The target is an excisionase family DNA-binding protein from Actinomycetota, possibly a single domain of it. The binder, an antibody Fv, sat on a site made of two helical stretches and the loop that follows the first. Every structure and every effect on binding described here was computed rather than measured.

Target sequence: MPAELVGALKTIVEHLRAGHGVSVASLQAELTTVEAAELLNVSRPHLIKLVDGGALPFRMVGTHRRLRLVDVLAYRDRQDAAAREALDELTRQAEDLGLYD

Starting design: VH: EVQLQESGPSLVKPSQTLSLTCSVTGDSVSNGVWSWIRKFPGNKLEYMGYIDLSGITAYHPSLKSRISITRDTSKNQYYLQLNSVTTEDTATYYCASGGLKVWGAGTTVTVSS VL: DIVLTQSPATLSVTPGDSVSLSCRASQSVDGFLHWYQQKSHESPRLLIKYATERASGIPSRFSGSGSGTDFTLSINSVETEDFGMYFCQQTYDLPWTFGGGTKLEIK

Predicted starting complex, target first:
């Protein structure tokens, strides 16, 4: 996990230890398109296509797109799961064909 | 310029599977979000679902048990399969780019004995 | 599901008139409301995205306003090519839904 996310978690814990409210992180846990693209390991144009195509929730702040961290992480989990399924299928096909020596 | 064209049967019998193809030109099917929408008699539009750049799909909840959207990057096409159709699935089917900016011409499918 | 109610169902006007079409959501969709035009025997055409932003190539006589639950598409000085069906769509929450449409026809 990127160091930026670890820093955000530390900030949340510090607020809770200070006796502050529960819901602080929802607005402060928003990402720019650049940050979301970095977290998903995709280009910014790729991220924009996902957002504009409706695959990632976002909101506008003026002319800027903002994405909730929780939505980006949920998308990344789905992306990782899809990659694991594709790898598992390729492995099954290779085993069926006897390609391992 | 992106262009989309639907193809497939115009008549399907009840209980069969409706299969449609969308041919994409002007962009790679792996490089966008691609949607299926249908228009029922009486001008009611329904968003059916999409497949995105990573191959991740999302479907209308009422269709989730019967619908499949897939793609083939080598042919630059994406597909709709709708299982167990009834006469209520009679509609004009459109493929569209993400954000619904570019639409295909539409293909009318009638579900009838 | 978020229901979008468009009114009026039919709007009869003379070319040159200015008109407003209404779309009301059953719950807030923030600014995730889009407008489409569909002429006879044509595919839908995106006019306005995110309540207020004209899509590329859309004439300035089309404008959108509103947020939350109440949205308006305005056409200043209707032209003969503008007659047809108009639909709103929300993309705030799944399933994404369309309004029932407003028919803009010549008086």
């Amino acid at each position: 996990m990127p160091a930026e996310l670890v820093g955000a978690l530390k900030t949340i814990v510090e607020h809770l230890r200070a006796g502050h409210g529960v819901s602080v992180a929802s607005l402060q846990a928003e990402l720019t398109t650049v940050e979301a693209a970095e977290l998903l390991n995709v280009s910014r144009p790729h991220l924009i296509k996902l957002v504009d195509g409706g695959a990632l929730p976002f909101r506008m702040v003026g002319t800027h797109r903002r994405l909730r961290l929780v939505d980006v992480l949920a998308y990344r989990d789905r992306q990782d799961a899809a990659a694991r399924e594709a790898l598992d299928e390729l492995t099954r096909q290779a085993e069926d064909l006897g390609l391992y020596d | 310029e992106v262009q989309l064209q639907e193809s497939g049967p115009s008549l399907v019998k009840p209980s069969q599977t409706l299969s449609l193809t969308c041919s994409v030109t002007g962009d790679s099917v792996s490089n966008g979000v691609w949607s299926w929408i249908r228009k029922f008699p009486g001008n009611k539009l329904e968003y059916m679902g999409y497949i995105d750049l990573s191959g991740i799909t999302a479907y209308h909840p009422s269709l989730k048990s019967r619908i499949s959207i897939t793609r083939d990057t080598s042919k630059n096409q994406y597909y709709l399969q709708l299982n167990s159709v009834t006469t209520e699935d009679t509609a004009t089917y459109y493929c569209a780019s993400g954000g619904l900016k570019v639409w295909g011409a539409g293909t009318t499918v009638t579900v009838s004995s | 599901d978020i229901v979008l109610t468009q009114s009026p169902a039919t709007l009869s006007v003379t070319p040159g008139d200015s008109v407003s079409l209404s779309c009301r959501a059953s719950q807030s969709v923030d600014g995730f409301l889009h407008w489409y035009q569909q002429k006879s025997h044509e595919s839908p055409r995106l006019l306005i995205k995110y309540a207020t932003e004209r899509a590329s190539g859309i004439p300035s006589r089309f404008s959108g306003s509103g947020s939350g639950t109440d949205f308006t598409l305005s056409i200043n000085s209707v032209e003969t090519e503008d007659f047809g069906m108009y639909f709103c769509q929300q993309t705030y929450d799944l399933p994404w839904t369309f309004g029932g449409g407003t028919k803009l026809e010549i008086k």

Residues are numbered sequentially along each chain, with no antibody numbering scheme. At the start, heavy-chain CDR-H2 lay against the helices, at target H46, K49, L50, Y75, R78 and Q79, while both chains touched the loop running from target G54 to F58.

## Trial 1: heavy-chain 98

The heavy-chain edit G98->H, in CDR-H3, was predicted to diminish binding sharply. The glycine had only grazed target D52 and G53, and with histidine the complex could not be modelled with confidence. There may be no room for a ring here. The starting design remained the parent.

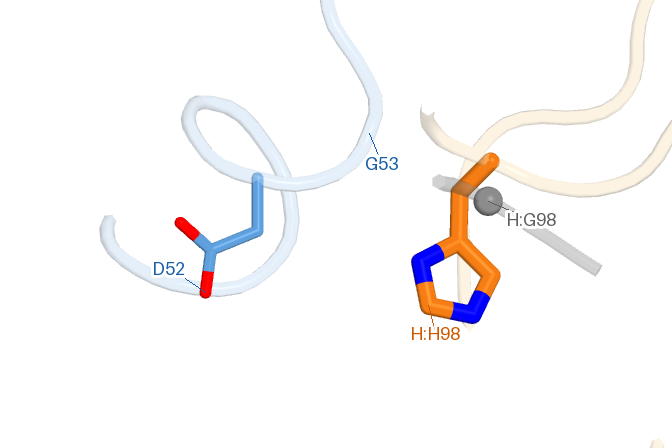
Heavy-chain G98->H beside target D52 and G53, with the old side chain gray, the new one orange and target residues blue. The close-ups each come from a single predicted structure, whose polar contacts are dashed; the text follows the consensus of the predictions, so the two can differ.

## Trial 2: heavy-chain 99

With heavy-chain G99->N, the modelled interaction got much stronger, and this design became the parent. Glycine had hardly reached target D52 and G53. Asparagine hydrogen-bonded to the backbone of D52, packed against G53 and formed a backbone-to-backbone hydrogen bond with it. A small amide suits the end of a helix, where backbone groups lack partners.

Other contacts shifted too. Heavy-chain V33 gained packing on target A55, and heavy-chain Y50 gained hydrogen bonds to the A55 backbone and to R78, while heavy-chain N31 let go of target K49.

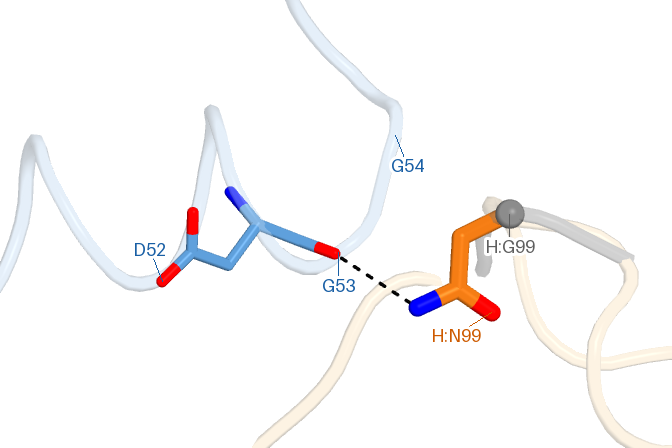
Heavy-chain G99->N near target D52, G53 and G54, with the old binder superimposed on the new pose.

## Trial 3: light-chain 32

Light-chain F32->A, in CDR-L1, was superior by the score and was carried forward. Phenylalanine had packed against target P57 and F58, whereas alanine made no lasting contact. The contacts do not explain this gain, though the ring may have crowded the target loop.

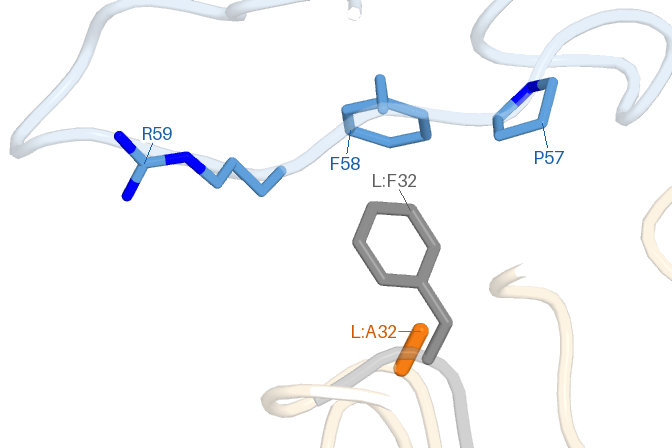
Light-chain F32->A with target P57, F58 and R59.

## Trial 4: heavy-chain 54

Heavy-chain S54->F, in CDR-H2, left predicted binding about the same, so serine stayed. Its hydrogen bond to target H46 gave way to packing against V42, H46 and L50. This spot seems to accept either a small polar group or an aromatic ring, perhaps because the two kinds of contact are of similar value.

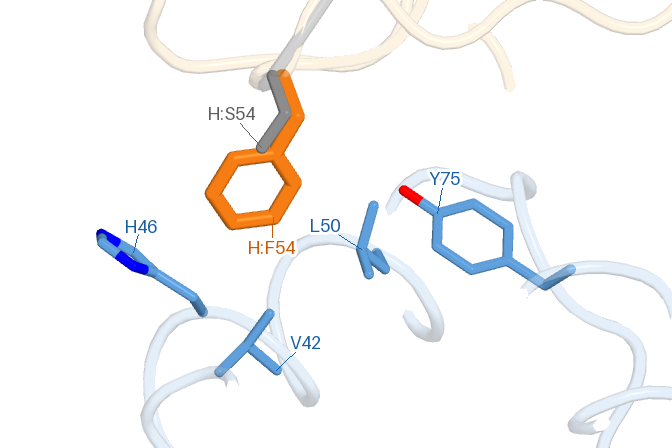
Heavy-chain S54->F among target V42, H46, L50 and Y75.

## Trial 5: heavy-chain 50

The predicted effect of heavy-chain Y50->F, also in CDR-H2, was neutral, and the parent kept its tyrosine. Removing the hydroxyl erased the hydrogen bonds to target R78 and the A55 backbone, but the ring still packed on A55. Those bonds apparently added little, as can happen when water would serve equally well as a partner.

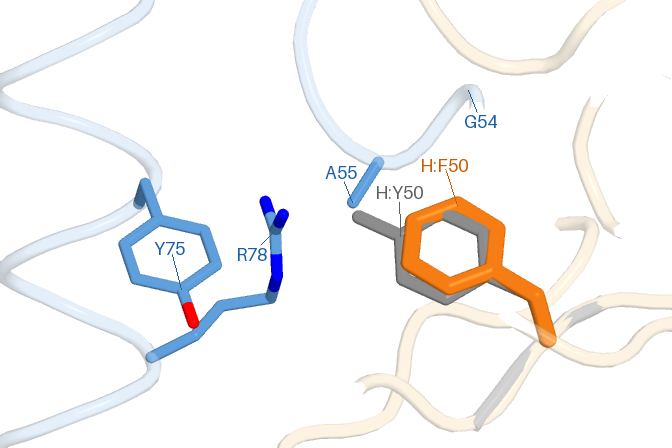
Heavy-chain Y50->F with target G54, A55, Y75 and R78.

## Trial 6: heavy-chain 52

Heavy-chain D52->S was predicted to destabilize the complex severely and was dropped. This CDR-H2 aspartate had packed against target L50 and Y75 and hydrogen-bonded to Y75. The serine variant yielded no reliable pose. A carboxylate is a good acceptor for a tyrosine hydroxyl, and serine may be too short to replace it.

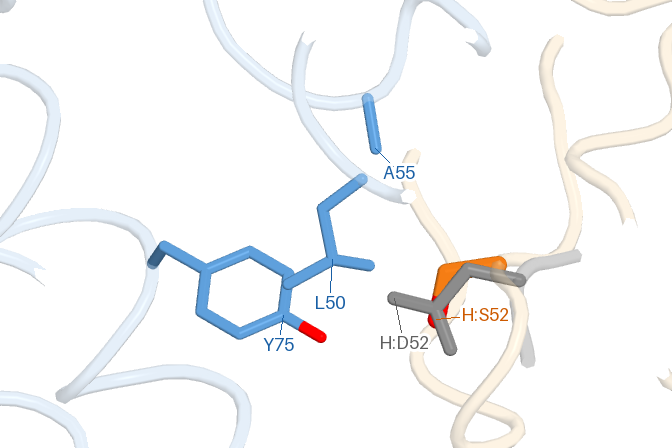
Heavy-chain D52->S near target L50, A55 and Y75, with the variant superimposed on the parent's pose.

## Trial 7: heavy-chain 99

Heavy-chain N99->L was far inferior by the score, so asparagine stayed. Leucine packed on target G53 and G54 but made neither of asparagine's hydrogen bonds. Elsewhere, light-chain W96 traded target P57 for G54, heavy-chain V33 lost target A55, and light-chain Y92 lost a backbone hydrogen bond to target R68. Since leucine is close to asparagine in size, the missing polar group is the likely cause.

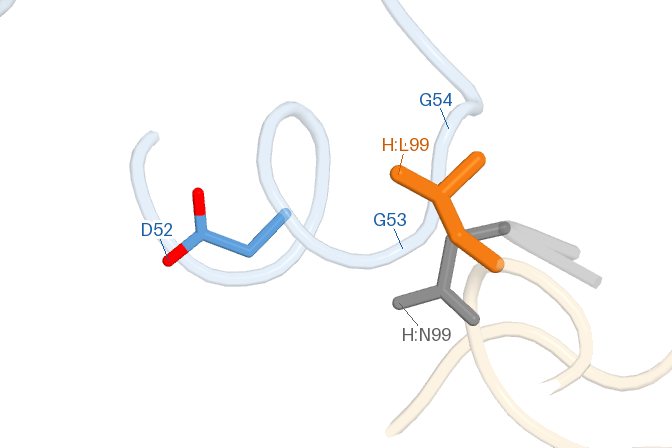
Heavy-chain N99->L against target D52, G53 and G54.

## Trial 8: heavy-chain 99

The reversion, heavy-chain N99->G, made the modelled interaction much weaker and was set aside. Glycine again only brushed target D52 and G53. Heavy-chain V33 and Y50 lost the contacts gained in trial 2, while heavy-chain N31 returned to target K49 and light-chain W96 packed on target G54. The asparagine thus appeared to influence how the whole Fv sat, even with light-chain A32 in place.

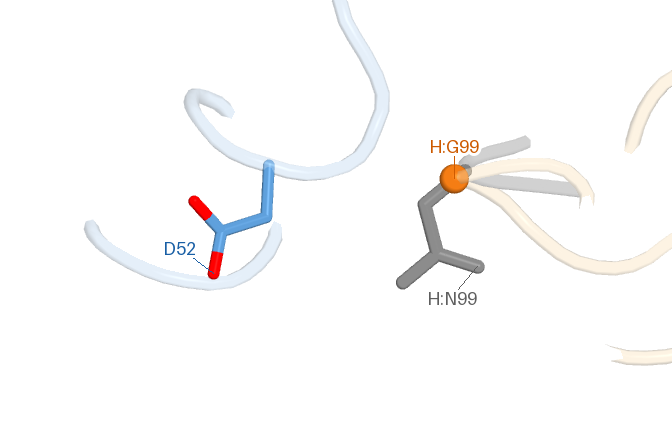
Heavy-chain N99->G near target D52, with the old binder superimposed on the new pose.

## Trial 9: heavy-chain 52

For heavy-chain D52->I, the predicted effect was strongly negative, and the parent was unchanged. In place of the aspartate's contacts with target L50 and Y75, no trustworthy arrangement emerged. Isoleucine offers greasy bulk, but its side chain cannot hydrogen-bond. Together with serine, it suggests a need for both the reach and the polarity of aspartate.

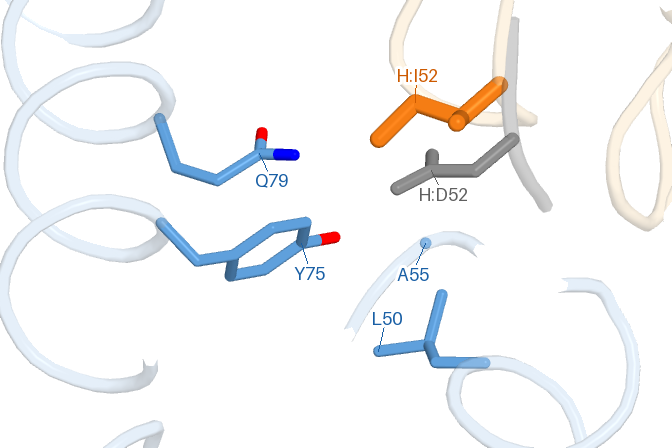
Heavy-chain D52->I with target L50, A55, Y75 and Q79.

## Trial 10: heavy-chain 99

Heavy-chain N99->T was predicted to diminish binding greatly and was not kept. Threonine still packed on target G53, but both hydrogen bonds vanished, and light-chain W96 came off target P57. Polarity alone was evidently insufficient, perhaps because the hydroxyl sits too close to the binder's own backbone to reach target D52.

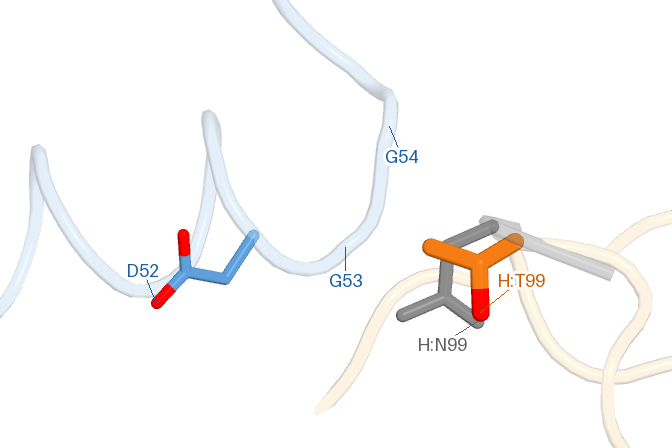
Heavy-chain N99->T beside target D52, G53 and G54.

## Trial 11: heavy-chain 99

By the score, heavy-chain N99->E fell far below the parent, which stood. Glutamate made only glancing contact with target D52 and G53, and light-chain W96 moved from target P57 to G54. A charged carboxylate cannot donate a hydrogen bond to a backbone carbonyl, and the acidic target D52 may also have repelled it.

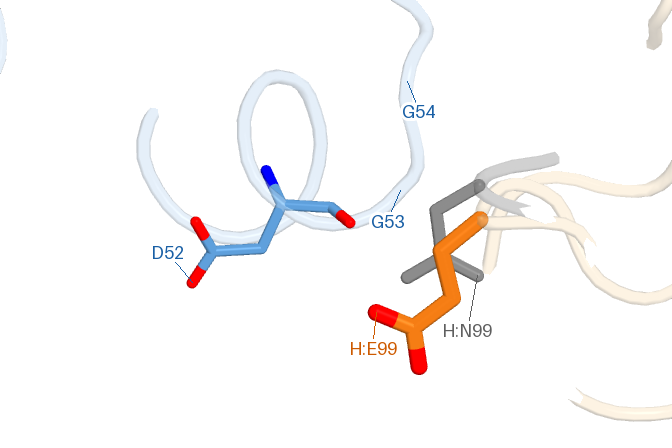
Heavy-chain N99->E alongside target D52, G53 and G54.

## Trial 12: heavy-chain 98

Heavy-chain G98->R was predicted to destabilize the complex heavily, so glycine was retained. It had lightly touched target G53 and G54, and arginine left the binding pose uncertain. As with histidine, the side chain may not fit, or CDR-H3 may need a backbone shape that glycine adopts most easily.

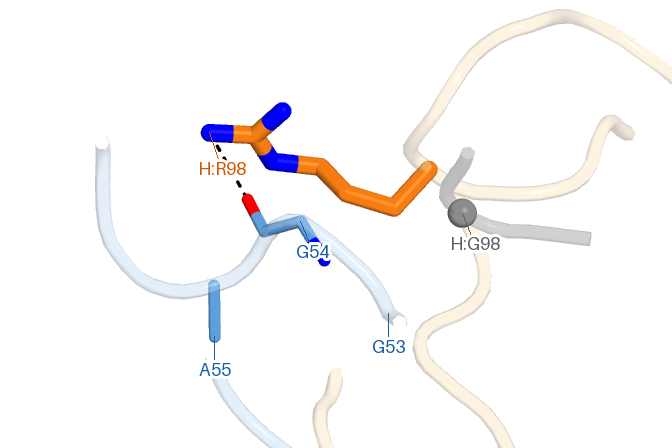
Heavy-chain G98->R near target G53, G54 and A55.

## Trial 13: heavy-chain 58

Heavy-chain A58->F, in CDR-H2, was predicted to boost binding and gave the new parent. Both residues packed against target R78, so the partner did not change. The ring probably covered more of the arginine, whose long chain and flat, charged tip pair well with aromatics.

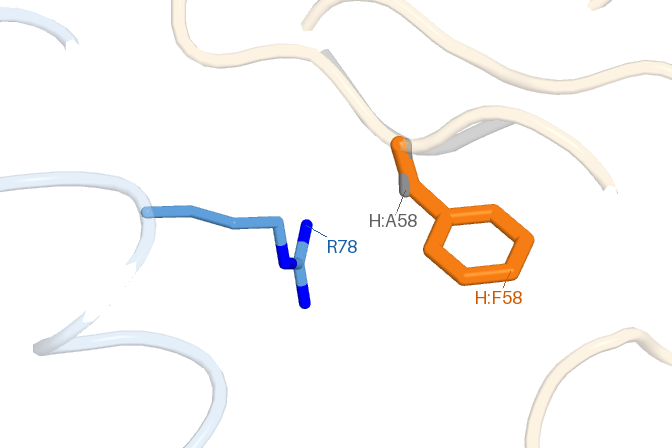
Heavy-chain A58->F against target R78.

## Trial 14: light-chain 31

Light-chain G31->K, in CDR-L1, made no real difference to the score and was not adopted. Neither residue held a stable contact with the target, so the added charge presumably faced solvent.

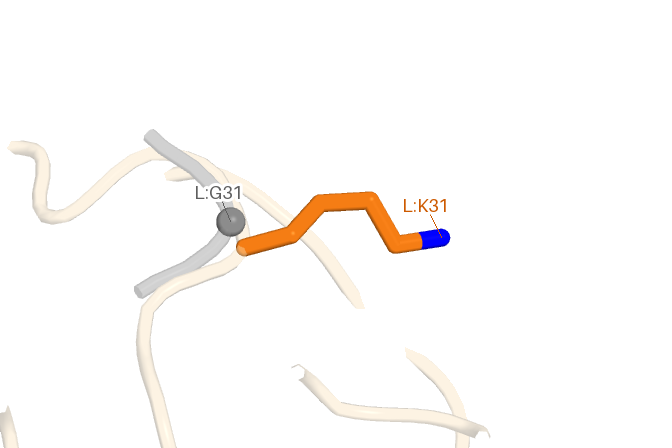
Light-chain G31->K, with no target residue close enough to draw.

## Trial 15: heavy-chain 99

The modelled interaction got weaker with heavy-chain N99->H, and the parent held. Histidine hydrogen-bonded to the backbones of target V51 and D52 and packed on D52, G53 and G54. However, the backbone-to-backbone bond with G53 was gone, and light-chain W96 lost its packing on target L56. The loss was milder than with the other replacements here, plausibly because histidine kept the bond to D52.

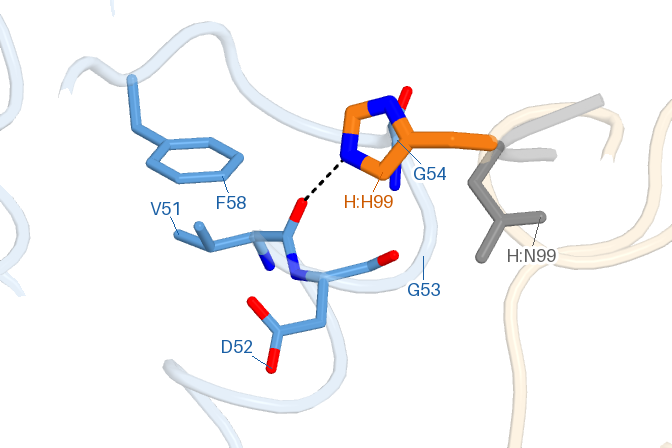
Heavy-chain N99->H with target V51, D52, G53, G54 and F58.

## What this target wants

The best design combined heavy-chain G99->N/A58->F with light-chain F32->A. It was far superior to the start by the score, and its interface was predicted with confidence.

Final design: VH: EVQLQESGPSLVKPSQTLSLTCSVTGDSVSNGVWSWIRKFPGNKLEYMGYIDLSGITFYHPSLKSRISITRDTSKNQYYLQLNSVTTEDTATYYCASGNLKVWGAGTTVTVSS VL: DIVLTQSPATLSVTPGDSVSLSCRASQSVDGALHWYQQKSHESPRLLIKYATERASGIPSRFSGSGSGTDFTLSINSVETEDFGMYFCQQTYDLPWTFGGGTKLEIK

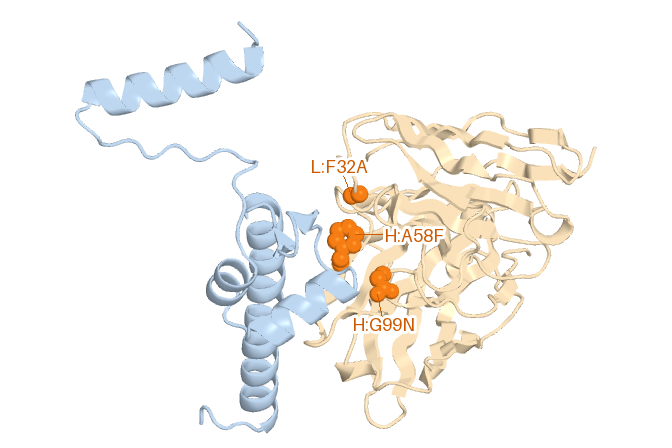
The whole final complex, with the target pale blue, the binder pale orange and side chains that differ from the start as orange spheres.

The predictions favor a compact hydrogen-bond donor at heavy-chain 99, facing the target backbone at D52 and G53, and asparagine was the best tried. They also favor glycine at heavy-chain 98, aspartate at heavy-chain 52 to meet target Y75, an aromatic ring at heavy-chain 58 against target R78, and a small side chain at light-chain 32. Heavy-chain 50 tolerated either aromatic tried, heavy-chain 54 took serine or phenylalanine, and light-chain 31 accepted lysine.

Other contacts in the final model went untested by edits. Heavy-chain L53 and I56 packed against the helices, light-chain Y50 and W96 held the target loop, and light-chain Y92 and D93 engaged target R68. D93 formed a salt bridge there, though it also lay near the like-charged target D71.

The predictions argue against bulk at heavy-chain 98, against serine or isoleucine at heavy-chain 52, and against any heavy-chain 99 residue that gives up the hydrogen bonds to the target backbone.